# A nanobody on an acidic, helical face: substitutions at the CDR interface

## The covered surface

The target is a DUF1844 domain-containing protein from Desulfurella; the chain used here may be only one domain of it. The surface under the binder is mostly helical, with a short loop at one edge. It mixes greasy patches with many acidic side chains and a few lysines, so a binder meets both oily ground and strong charge.

Target sequence: MTFEEFILSVAGGAYVQLGIVEDPFDNTKKIDLDMAKASIELLEMLKEKTKNNLTKDEQDLIDSIIYDLNEKYNEKQNKQVRQ

The binder is a nanobody, a single antibody domain that reaches its target through three loops, CDR1, CDR2 and CDR3. Numbering runs sequentially along each chain, not by an antibody scheme.

Starting binder sequence: QVQLVESGGGLVQAGGSLRLSCTASGYNFKYLPLAWYRQAPGKERELVAAINIMGYTDYADSVKGRFTISRDNTKNTVSLQMDSLKPEDTAVYYCNARKVISSTRGPEQFWGQGTQVTVSS

Predicted starting complex, target first:
């Protein structure tokens, strides 16, 4: 398993938990913000623990993924607060 | 640094179709989040469709089911297939790329010159 494959696997789970991608077991879109946040925090921890040990491509990948997940998380959180 | 060139705009009758294309250079394309924006006269620029580095898409409500964003990482292109076009879709369409500098700072954004889409009644 490569770093890229692992990061994409964790990110995929977070996108399901944000309701962006269907849950593969029941083909529904459900939001679990607590689990999504936990997945984002896992990625942030991995970024810190791998600091100065990533290739340029690996750094760009994890930074892009964390940024996008946080943006989507904030969007979903704001929609729930308004309702 | 990131350079974006759009093509495929034009005049089309309502109910017709167009395919926009955008070629990117100057960065590793597969790690660029990409989007199409549009701006009609007198309106603010608005997001039409986005595609992230994993291929996940998001659409404005006004275009869902009619527009499809896609990317081809071997050709460094992002495309917007626009079907069932309406006069309200008339705008300049801009290709956008977001180069993430860090996970906590906003990305550097790059824009194409825009391509005009005109939908007549």
């Amino acid at each position: 398993m490569t770093f890229e494959e692992f990061i994409l696997s964790v990110a995929g789970g977070a996108y399901v938990q944000l309701g962006i991608v269907e849950d593969p077991f029941d083909n529904t879109k459900k939001i679990d913000l607590d689990m999504a946040k936990a997945s984002i925090e896992l990625l942030e921890m991995l970024k810190e623990k791998t600091k100065n040990n990533l290739t340029k491509d690996e750094q760009d990948l994890i930074d892009s993924i964390i940024y996008d997940l946080n943006e989507k998380y904030n969007e979903k959180q704001n929609k729930q607060v308004r309702q | 640094q990131v350079q974006l060139v759009e093509s495929g705009g034009g005049l089309v009758q309502a109910g017709g179709s167009l395919r926009l294309s955008c070629t990117a250079s100057g960065y590793n394309f597969k790690y660029l989040p990409l989007a199409w924006y549009r701006q009609a006269p007198g309106k603010e620029r608005e997001l039409v469709a986005a595609i992230n580095i994993m291929g996940y898409t998001d659409y404005a409500d006004s275009v869902k089911g009619r527009f499809t964003i896609s990317r081809d990482n071997t050709k460094n292109t992002v495309s917007l297939q626009m079907d069932s076009l309406k006069p309200e879709d008339t705008a300049v369409y801009y290709c956008n790329a977001r180069k993430v500098i860090s996970s906590t700072r906003g990305p550097e954004q790059f824009w194409g010159q825009g391509t005009q889409v005109t939908v007549s009644s």

Structures and outcomes alike are computed: every change in binding described here is a model's forecast, not a laboratory observation.

On the target, Leu8, Ala11, Tyr15, Val21 and Ile65 offer hydrophobic contact. Glu4, Asp57, Asp60, Asp63, Asp68 and Glu71 supply negative charge, and Lys47 a positive one. In the starting design, binder CDR1 lies near Asp57, Asp60 and Leu61, CDR2 covers the greasy patch, and CDR3 runs along Asp63, Ser64 and Tyr67 toward Lys47.

## CDR1 along the acidic helix

The first mutant carries Lys30 to Arg and Pro33 to Leu, both in binder CDR1. Lys30 makes only slight contact with target Glu4, and Pro33 only slight contact with Ser64. The pair is predicted to stabilize the complex, and both substitutions are carried forward. Arg30 now forms a salt bridge with Glu4, while Leu33 packs against Tyr67 and Asp68. The backbone of binder Tyr31 also gains a hydrogen bond to Ser64. A likely reason is that the two new side chains engage the target where the old ones hardly did, though their shares cannot be separated.

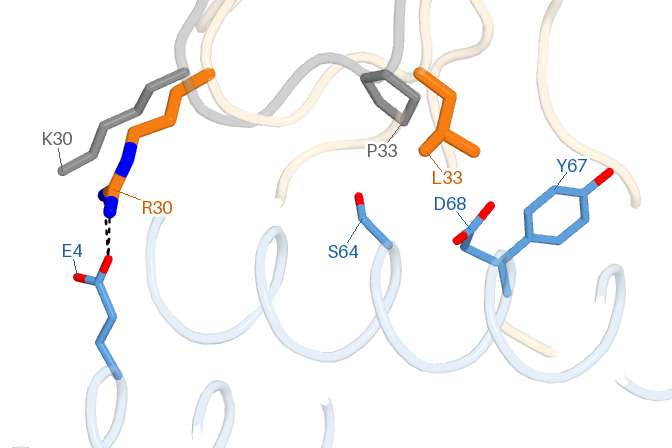
Close-up of Lys30 to Arg and Pro33 to Leu, with the old side chains gray, the new ones orange, and target residues Glu4, Ser64, Tyr67 and Asp68 blue. Each close-up shows one of several predicted models, with close polar atoms joined by dashes; a bond that most other predictions lack is treated as absent in the text.

The next mutant combines Tyr31 to Phe in CDR1 with Ser102 to Asp in CDR3. Tyr31 packs against target Asp57, Asp60 and Leu61, and its backbone bonds to Ser64; Ser102 has no steady contact. Again the complex is predicted to be stabilized, and this mutant becomes the best design so far. Phe31 keeps every contact Tyr31 had, so the ring's hydroxyl seems to add no contact of its own. Asp102 forms a salt bridge with Lys47, and this pairing of opposite charges probably helps, although the substitutions are not tested apart.

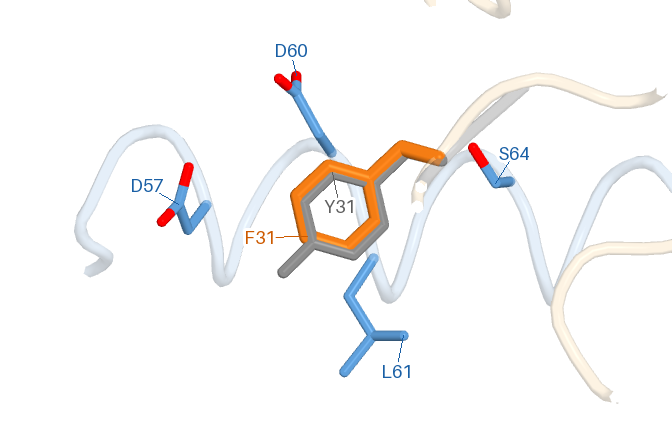
Close-up of Tyr31 to Phe, with target residues Asp57, Asp60, Leu61 and Ser64.

Phe31 to Leu comes together with Ile53 to Val in CDR2. Phe31 holds the contacts just described, and Ile53 packs against target Ser64 and Ile65. This mutant is predicted to leave the stability of the complex about unchanged, so the best design so far stands. Leu31 still packs on Asp57 and Leu61 but loses Asp60 and the backbone bond to Ser64. Val53 touches Leu61 and Ile65. Elsewhere, binder Ser103 gains hydrogen bonds to Asp63, while Asn52 loses packing on Asp68 and Met54 loses Ile65. Gains and losses may simply offset one another.

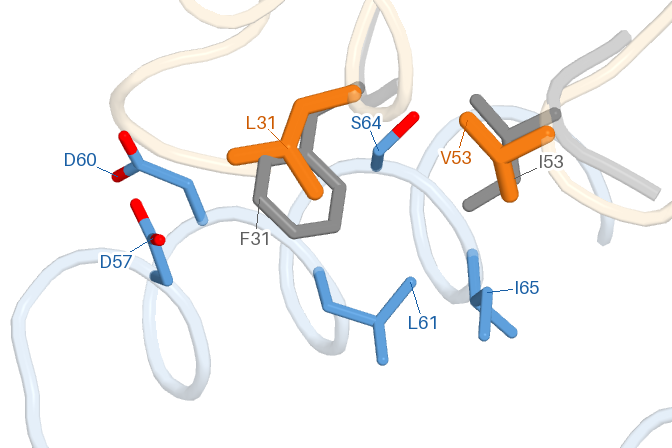
Close-up of Phe31 to Leu and Ile53 to Val, with target residues Asp57, Asp60, Leu61, Ser64 and Ile65.

Arg30 to Lys and Leu33 to Met revisit CDR1. Arg30 is paired with target Glu4, and Leu33 packs on Tyr67 and Asp68. The mutant is predicted to destabilize the complex and is set aside. Lys30 keeps the salt bridge with Glu4, as its positive charge allows. Met33 keeps Tyr67 but drops Asp68, and the salt bridge between binder Asp102 and Lys47 disappears. The loss of that charge pair may explain part of the result, but the contacts do not show which substitution disturbs it.

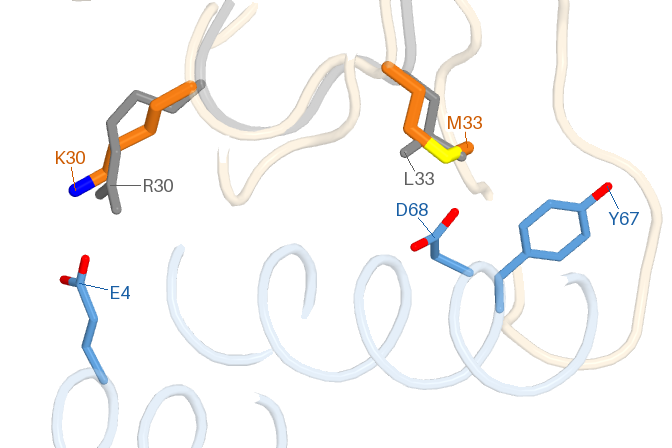
Close-up of Arg30 to Lys and Leu33 to Met, with target residues Glu4, Tyr67 and Asp68.

## CDR2 over the greasy patch

Asn28 to Gln in CDR1 is paired with Asn52 to Asp in CDR2. Asn28 hydrogen-bonds to target Asp57. Asn52 hydrogen-bonds to Tyr15 and Asp68 and also packs against Asp68. The complex is predicted to be strongly destabilized, and the best design so far is kept. The model no longer places the binder with confidence, so there are no new contacts to interpret. One plausible cause is that Asp52 sets a negative charge beside the target's negative Asp68, but the longer Gln28 could also contribute.

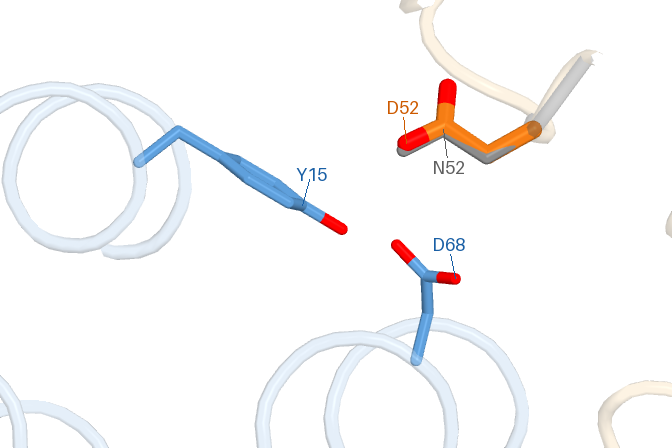
Close-up of Asn52 to Asp, with the variant laid onto the earlier design's pose and target residues Tyr15 and Asp68 drawn.

Met54 to Leu in CDR2 joins Arg98 to Tyr in CDR3. Met54 packs on target Leu8, Tyr15 and Ile65, in the middle of the greasy patch, and Arg98 forms a salt bridge with Glu71. Here too the prediction is a large destabilization, and neither substitution is retained. The binding position is uncertain once more, which leaves the cause open. Leucine is as greasy as methionine but branched and less flexible, so it may fit this patch less well.

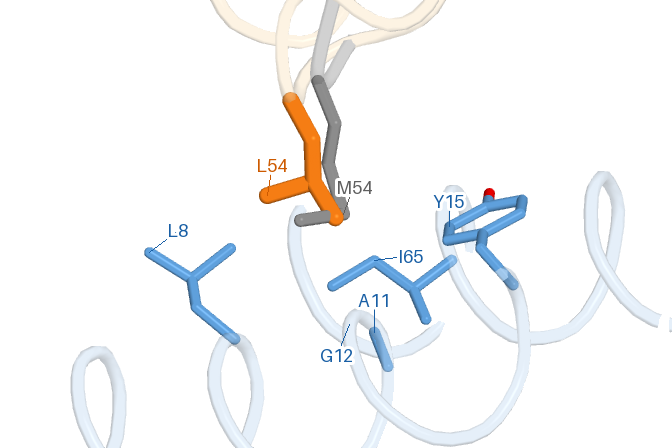
Close-up of Met54 to Leu, with target residues Leu8, Ala11, Gly12, Tyr15 and Ile65.

Phe31 to Asn and Met54 to Gln put polar side chains at two positions that pack on the target: Phe31 against Asp57, Asp60 and Leu61, Met54 against Leu8, Tyr15 and Ile65. The mutant is predicted to destabilize the complex severely, and the best design so far does not change. Asn31 packs only on Asp60, though its backbone still bonds to Ser64. Gln54 gains a hydrogen bond to the backbone of Leu8 but loses Ile65. Binder Asn52 and Ile53 each lose packing as well. Polar groups probably repay too little for the hydrophobic contact given up.

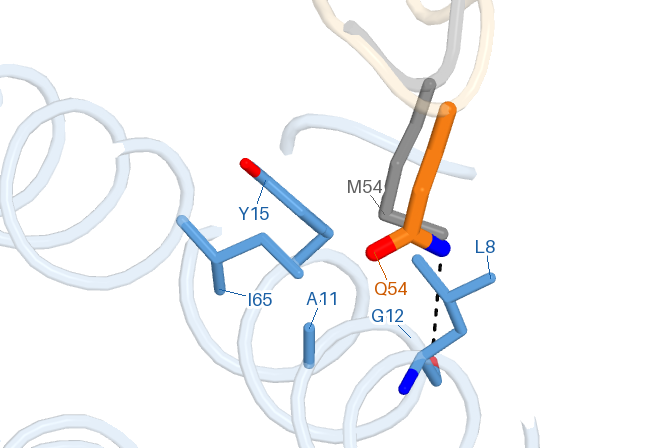
Close-up of Met54 to Gln, with target residues Leu8, Ala11, Gly12, Tyr15 and Ile65.

Tyr56 to Ile in CDR2 is tested with Arg98 to Lys in CDR3. Tyr56 packs on target Tyr15 and Val21, and Arg98 holds its salt bridge with Glu71. This mutant is predicted to stabilize the complex, so Ile56 and Lys98 are carried forward. Ile56 rests on the same two residues as the tyrosine did. Lys98 gives up Glu71 and only grazes Tyr67, and Leu33 loses its packing on Asp68. The contacts therefore do not explain the gain, which comes in spite of a lost salt bridge.

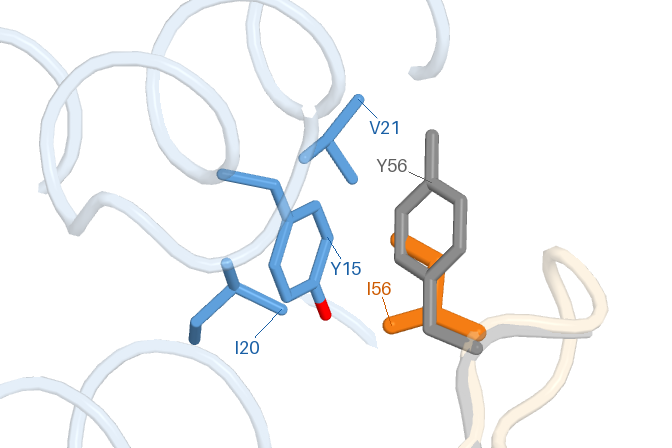
Close-up of Tyr56 to Ile, with target residues Tyr15, Ile20 and Val21.

## CDR1 and CDR3 side by side

Phe31 to Ile accompanies Ile101 to Pro in CDR3. Phe31 packs on target Asp57, Asp60 and Leu61, while Ile101 has only marginal contact with Asp63. The pair is predicted to destabilize the complex and goes no further. Ile31 loses Asp57 but regains a backbone hydrogen bond to Ser64, Pro101 touches Asp63 as lightly as before, and Ser103 gains a hydrogen bond to Asp63. These contacts do not account for the loss. Proline's rigid backbone may carry a cost within the loop.

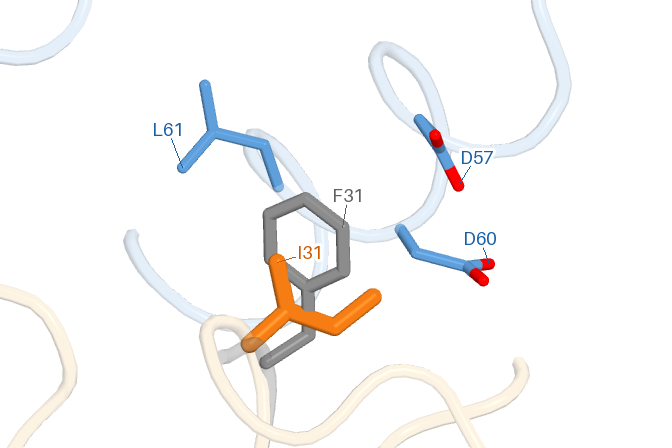
Close-up of Phe31 to Ile, with target residues Asp57, Asp60 and Leu61.

Leu33 to Ile and Asp102 to His follow. Leu33 packs on target Tyr67, and Asp102 is bridged to Lys47. The mutant is predicted to destabilize the complex, leaving the best design so far in place. Ile33 still packs on Tyr67, and binder Met54 picks up Ala11, but His102 barely reaches Lys47. Losing the negative charge opposite a lysine is a reasonable explanation, with some doubt left over the reshaped side chain at 33.

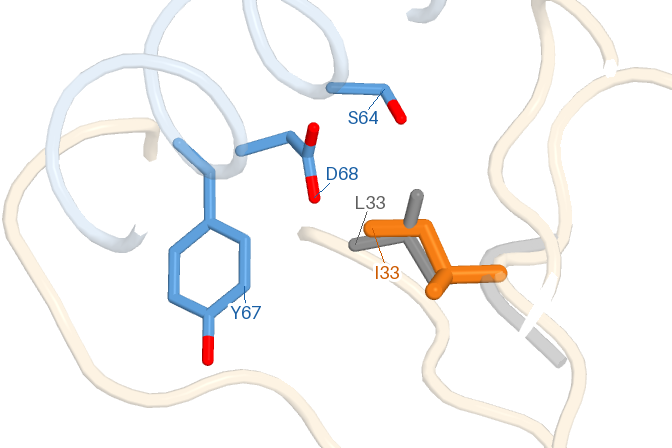
Close-up of Leu33 to Ile, with target residues Ser64, Tyr67 and Asp68.

Phe31 to Tyr, which restores the starting residue, is combined with Leu33 to Ala. Phe31 packs on target Asp57, Asp60 and Leu61, and Leu33 on Tyr67. A large destabilization is predicted, and both substitutions are dropped. Tyr31 packs on the same residues as the phenylalanine. Ala33 makes no steady contact, and the salt bridge from Asp102 to Lys47 is lost, although Met54 gains Ala11. Alanine is probably too short to replace leucine's greasy contact.

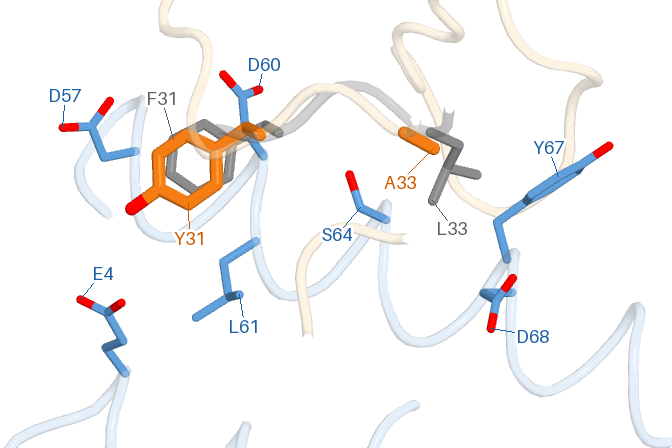
Close-up of Phe31 to Tyr and Leu33 to Ala, with target residues Glu4, Asp57, Asp60, Leu61, Ser64, Tyr67 and Asp68.

## CDR2 with charge added

Asn52 to Lys and Ile56 to Arg both place a long, positive side chain in CDR2. Asn52 hydrogen-bonds to target Tyr15 and Asp68 and packs on Asp68; Ile56 packs on Tyr15 and Val21. The complex is predicted to be heavily destabilized, and the best design so far is unaltered. No binding position is modelled with confidence, so neither substitution can be singled out. Arg56 would put a charge where a greasy side chain had been resting, which is likely to be unfavorable.

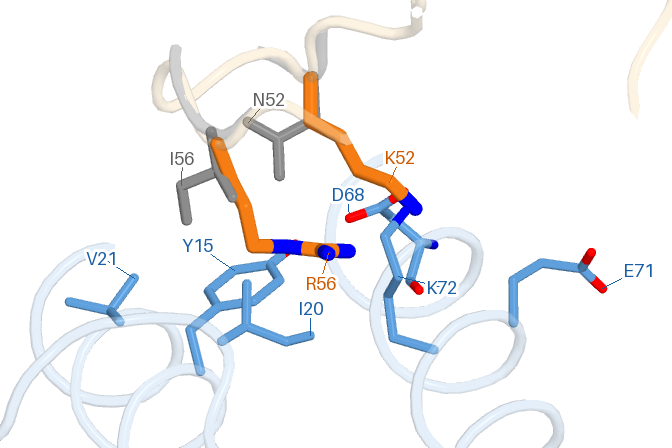
Close-up of Asn52 to Lys and Ile56 to Arg, with the variant laid onto the earlier design's pose and target residues Tyr15, Ile20, Val21, Asp68, Glu71 and Lys72 drawn.

## CDR3 between Lys47 and Asp63

Gly55 to Ala in CDR2 and Thr104 to Asn in CDR3 alter two residues without steady contact to the target. Together they are predicted to stabilize the complex, and Ala55 and Asn104 join the best design so far. Ala55 still touches nothing steadily, and Asn104 only brushes Lys47. The visible gains lie elsewhere: Leu33 packs on Asp68 again, and Ser103 hydrogen-bonds to Asp63. These may underlie the improvement, but the contacts do not show how the substitutions bring them about.

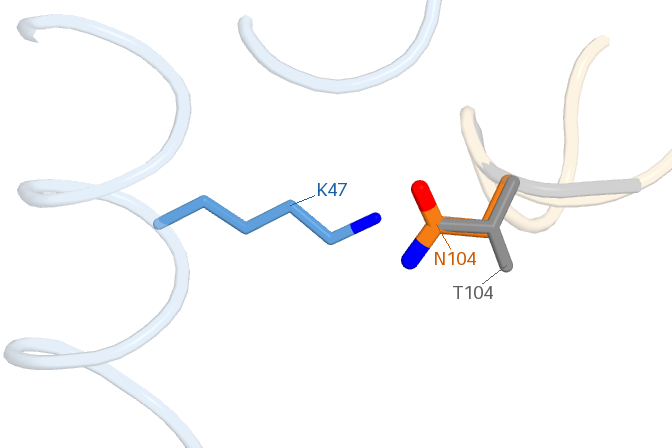
Close-up of Thr104 to Asn, with target residue Lys47.

Asp102 to Tyr and Asn104 to Arg change the same stretch. Asp102 is bridged to target Lys47 while sitting close to the like-charged Asp63, and Asn104 lightly touches Lys47. The mutant is predicted to destabilize the complex by a wide margin and is not adopted. Neither new side chain finds a steady contact, and Ser103 loses its packing and hydrogen bonds with Asp63. Removing a negative charge and adding a positive one near a lysine probably works against binding.

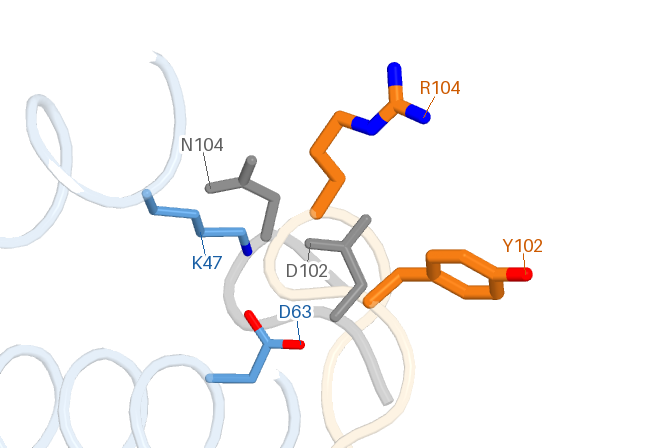
Close-up of Asp102 to Tyr and Asn104 to Arg, with target residues Lys47 and Asp63.

Val100 to Leu is joined by Asp102 to His. Val100 packs on target Asp63, Ser64 and Tyr67, and Asp102 has the contacts already described. Strong destabilization is predicted, and the best design so far remains. The model gives no dependable placement from which to read contacts. The missing negative charge opposite Lys47 is again a plausible factor, while the effect of the larger side chain at 100 stays unresolved.

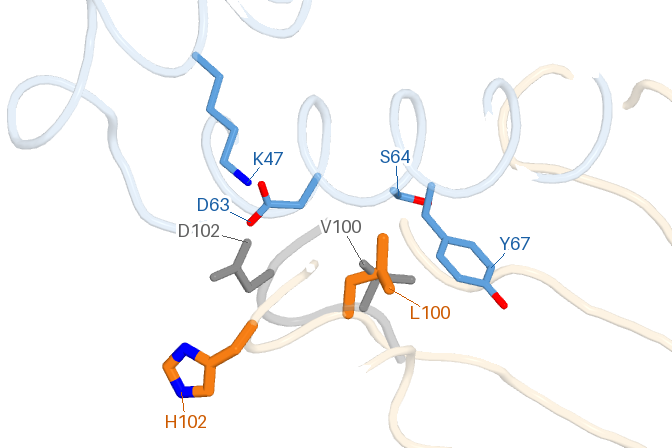
Close-up of Val100 to Leu and Asp102 to His, with target residues Lys47, Asp63, Ser64 and Tyr67.

## From Glu4 to the greasy patch and Tyr67

Arg30 to Lys returns, now with Met54 to Phe. Arg30 is bridged to target Glu4, and Met54 packs on Leu8, Tyr15 and Ile65. The complex is predicted to be greatly destabilized, so Arg30 and Met54 stay. Lys30 hardly touches Glu4 this time. Phe54 keeps all of methionine's contacts and adds Ala11, so a count of neighbors would mislead here. The bulkier, stiffer ring may fit the patch poorly, though the weakened charge pair could matter too.

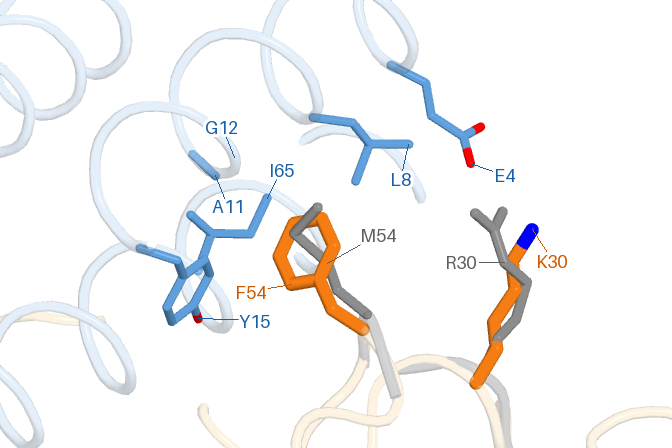
Close-up of Arg30 to Lys and Met54 to Phe, with target residues Glu4, Leu8, Ala11, Gly12, Tyr15 and Ile65.

Arg30 to Gly is paired with Val100 to Met. Arg30 has its salt bridge with target Glu4, and Val100 packs on Asp63, Ser64 and Tyr67. This mutant, too, is predicted to destabilize the complex strongly, and it is not carried forward. The binder's placement is uncertain, so no contacts can be compared. Glycine has no side chain to pair with Glu4, a probable cost, but the longer Met100 cannot be excluded as a cause.

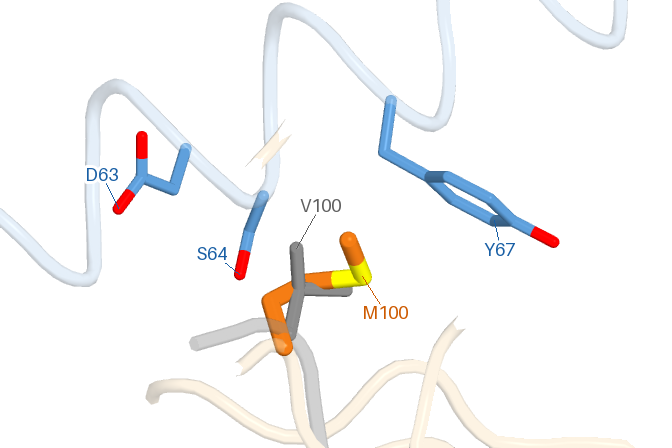
Close-up of Val100 to Met, with target residues Asp63, Ser64 and Tyr67.

## The best design overall

The best design overall is the mutant that added Ala55 and Asn104. It also carries Arg30, Phe31, Leu33, Ile56, Lys98 and Asp102, and relative to the starting binder it is predicted to stabilize the complex by a large margin.

Best binder sequence: QVQLVESGGGLVQAGGSLRLSCTASGYNFRFLLLAWYRQAPGKERELVAAINIMAITDYADSVKGRFTISRDNTKNTVSLQMDSLKPEDTAVYYCNAKKVIDSNRGPEQFWGQGTQVTVSS

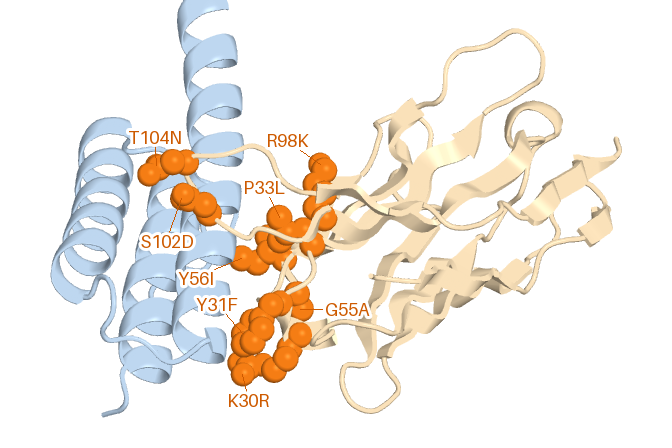
The whole final complex, with the target pale blue, the binder pale orange, and the side chains that differ from the start shown as orange spheres.

## What this target wants from a binder

The predictions favor a binder that matches greasy side chains to the greasy patch and places charge only where an opposite charge waits.

In CDR1, position 30 favors arginine, whose positive charge faces Glu4; lysine appears only in weaker mutants, each with a second substitution. Position 31 suits a hydrophobic side chain. Phenylalanine is in the best design, and leucine is about neutral alongside Val53, while asparagine appears in a much weaker pair. Position 33 favors leucine against Tyr67; methionine, isoleucine and alanine all accompany losses.

In CDR2, methionine at 54 looks hard to replace: leucine, glutamine and phenylalanine each come with a large predicted loss, always in company. Position 56 accepts a greasy or aromatic side chain over Tyr15 and Val21, and arginine there is best avoided. At 52, neutral asparagine serves Tyr15 and Asp68, and both charged replacements sit in much weaker mutants.

In CDR3, aspartate at 102 is favored opposite Lys47, even with Asp63 nearby; histidine and tyrosine both accompany losses. Valine at 100 is the safer choice, since larger side chains appear only in much weaker pairs. Ser103 links Lys47 and Asp63 in the best design but is never itself varied. The salt bridge from position 98 to Glu71 appears dispensable, because the best design lacks it.

Because every mutant changes two residues, these preferences belong to combinations first and to single positions only tentatively.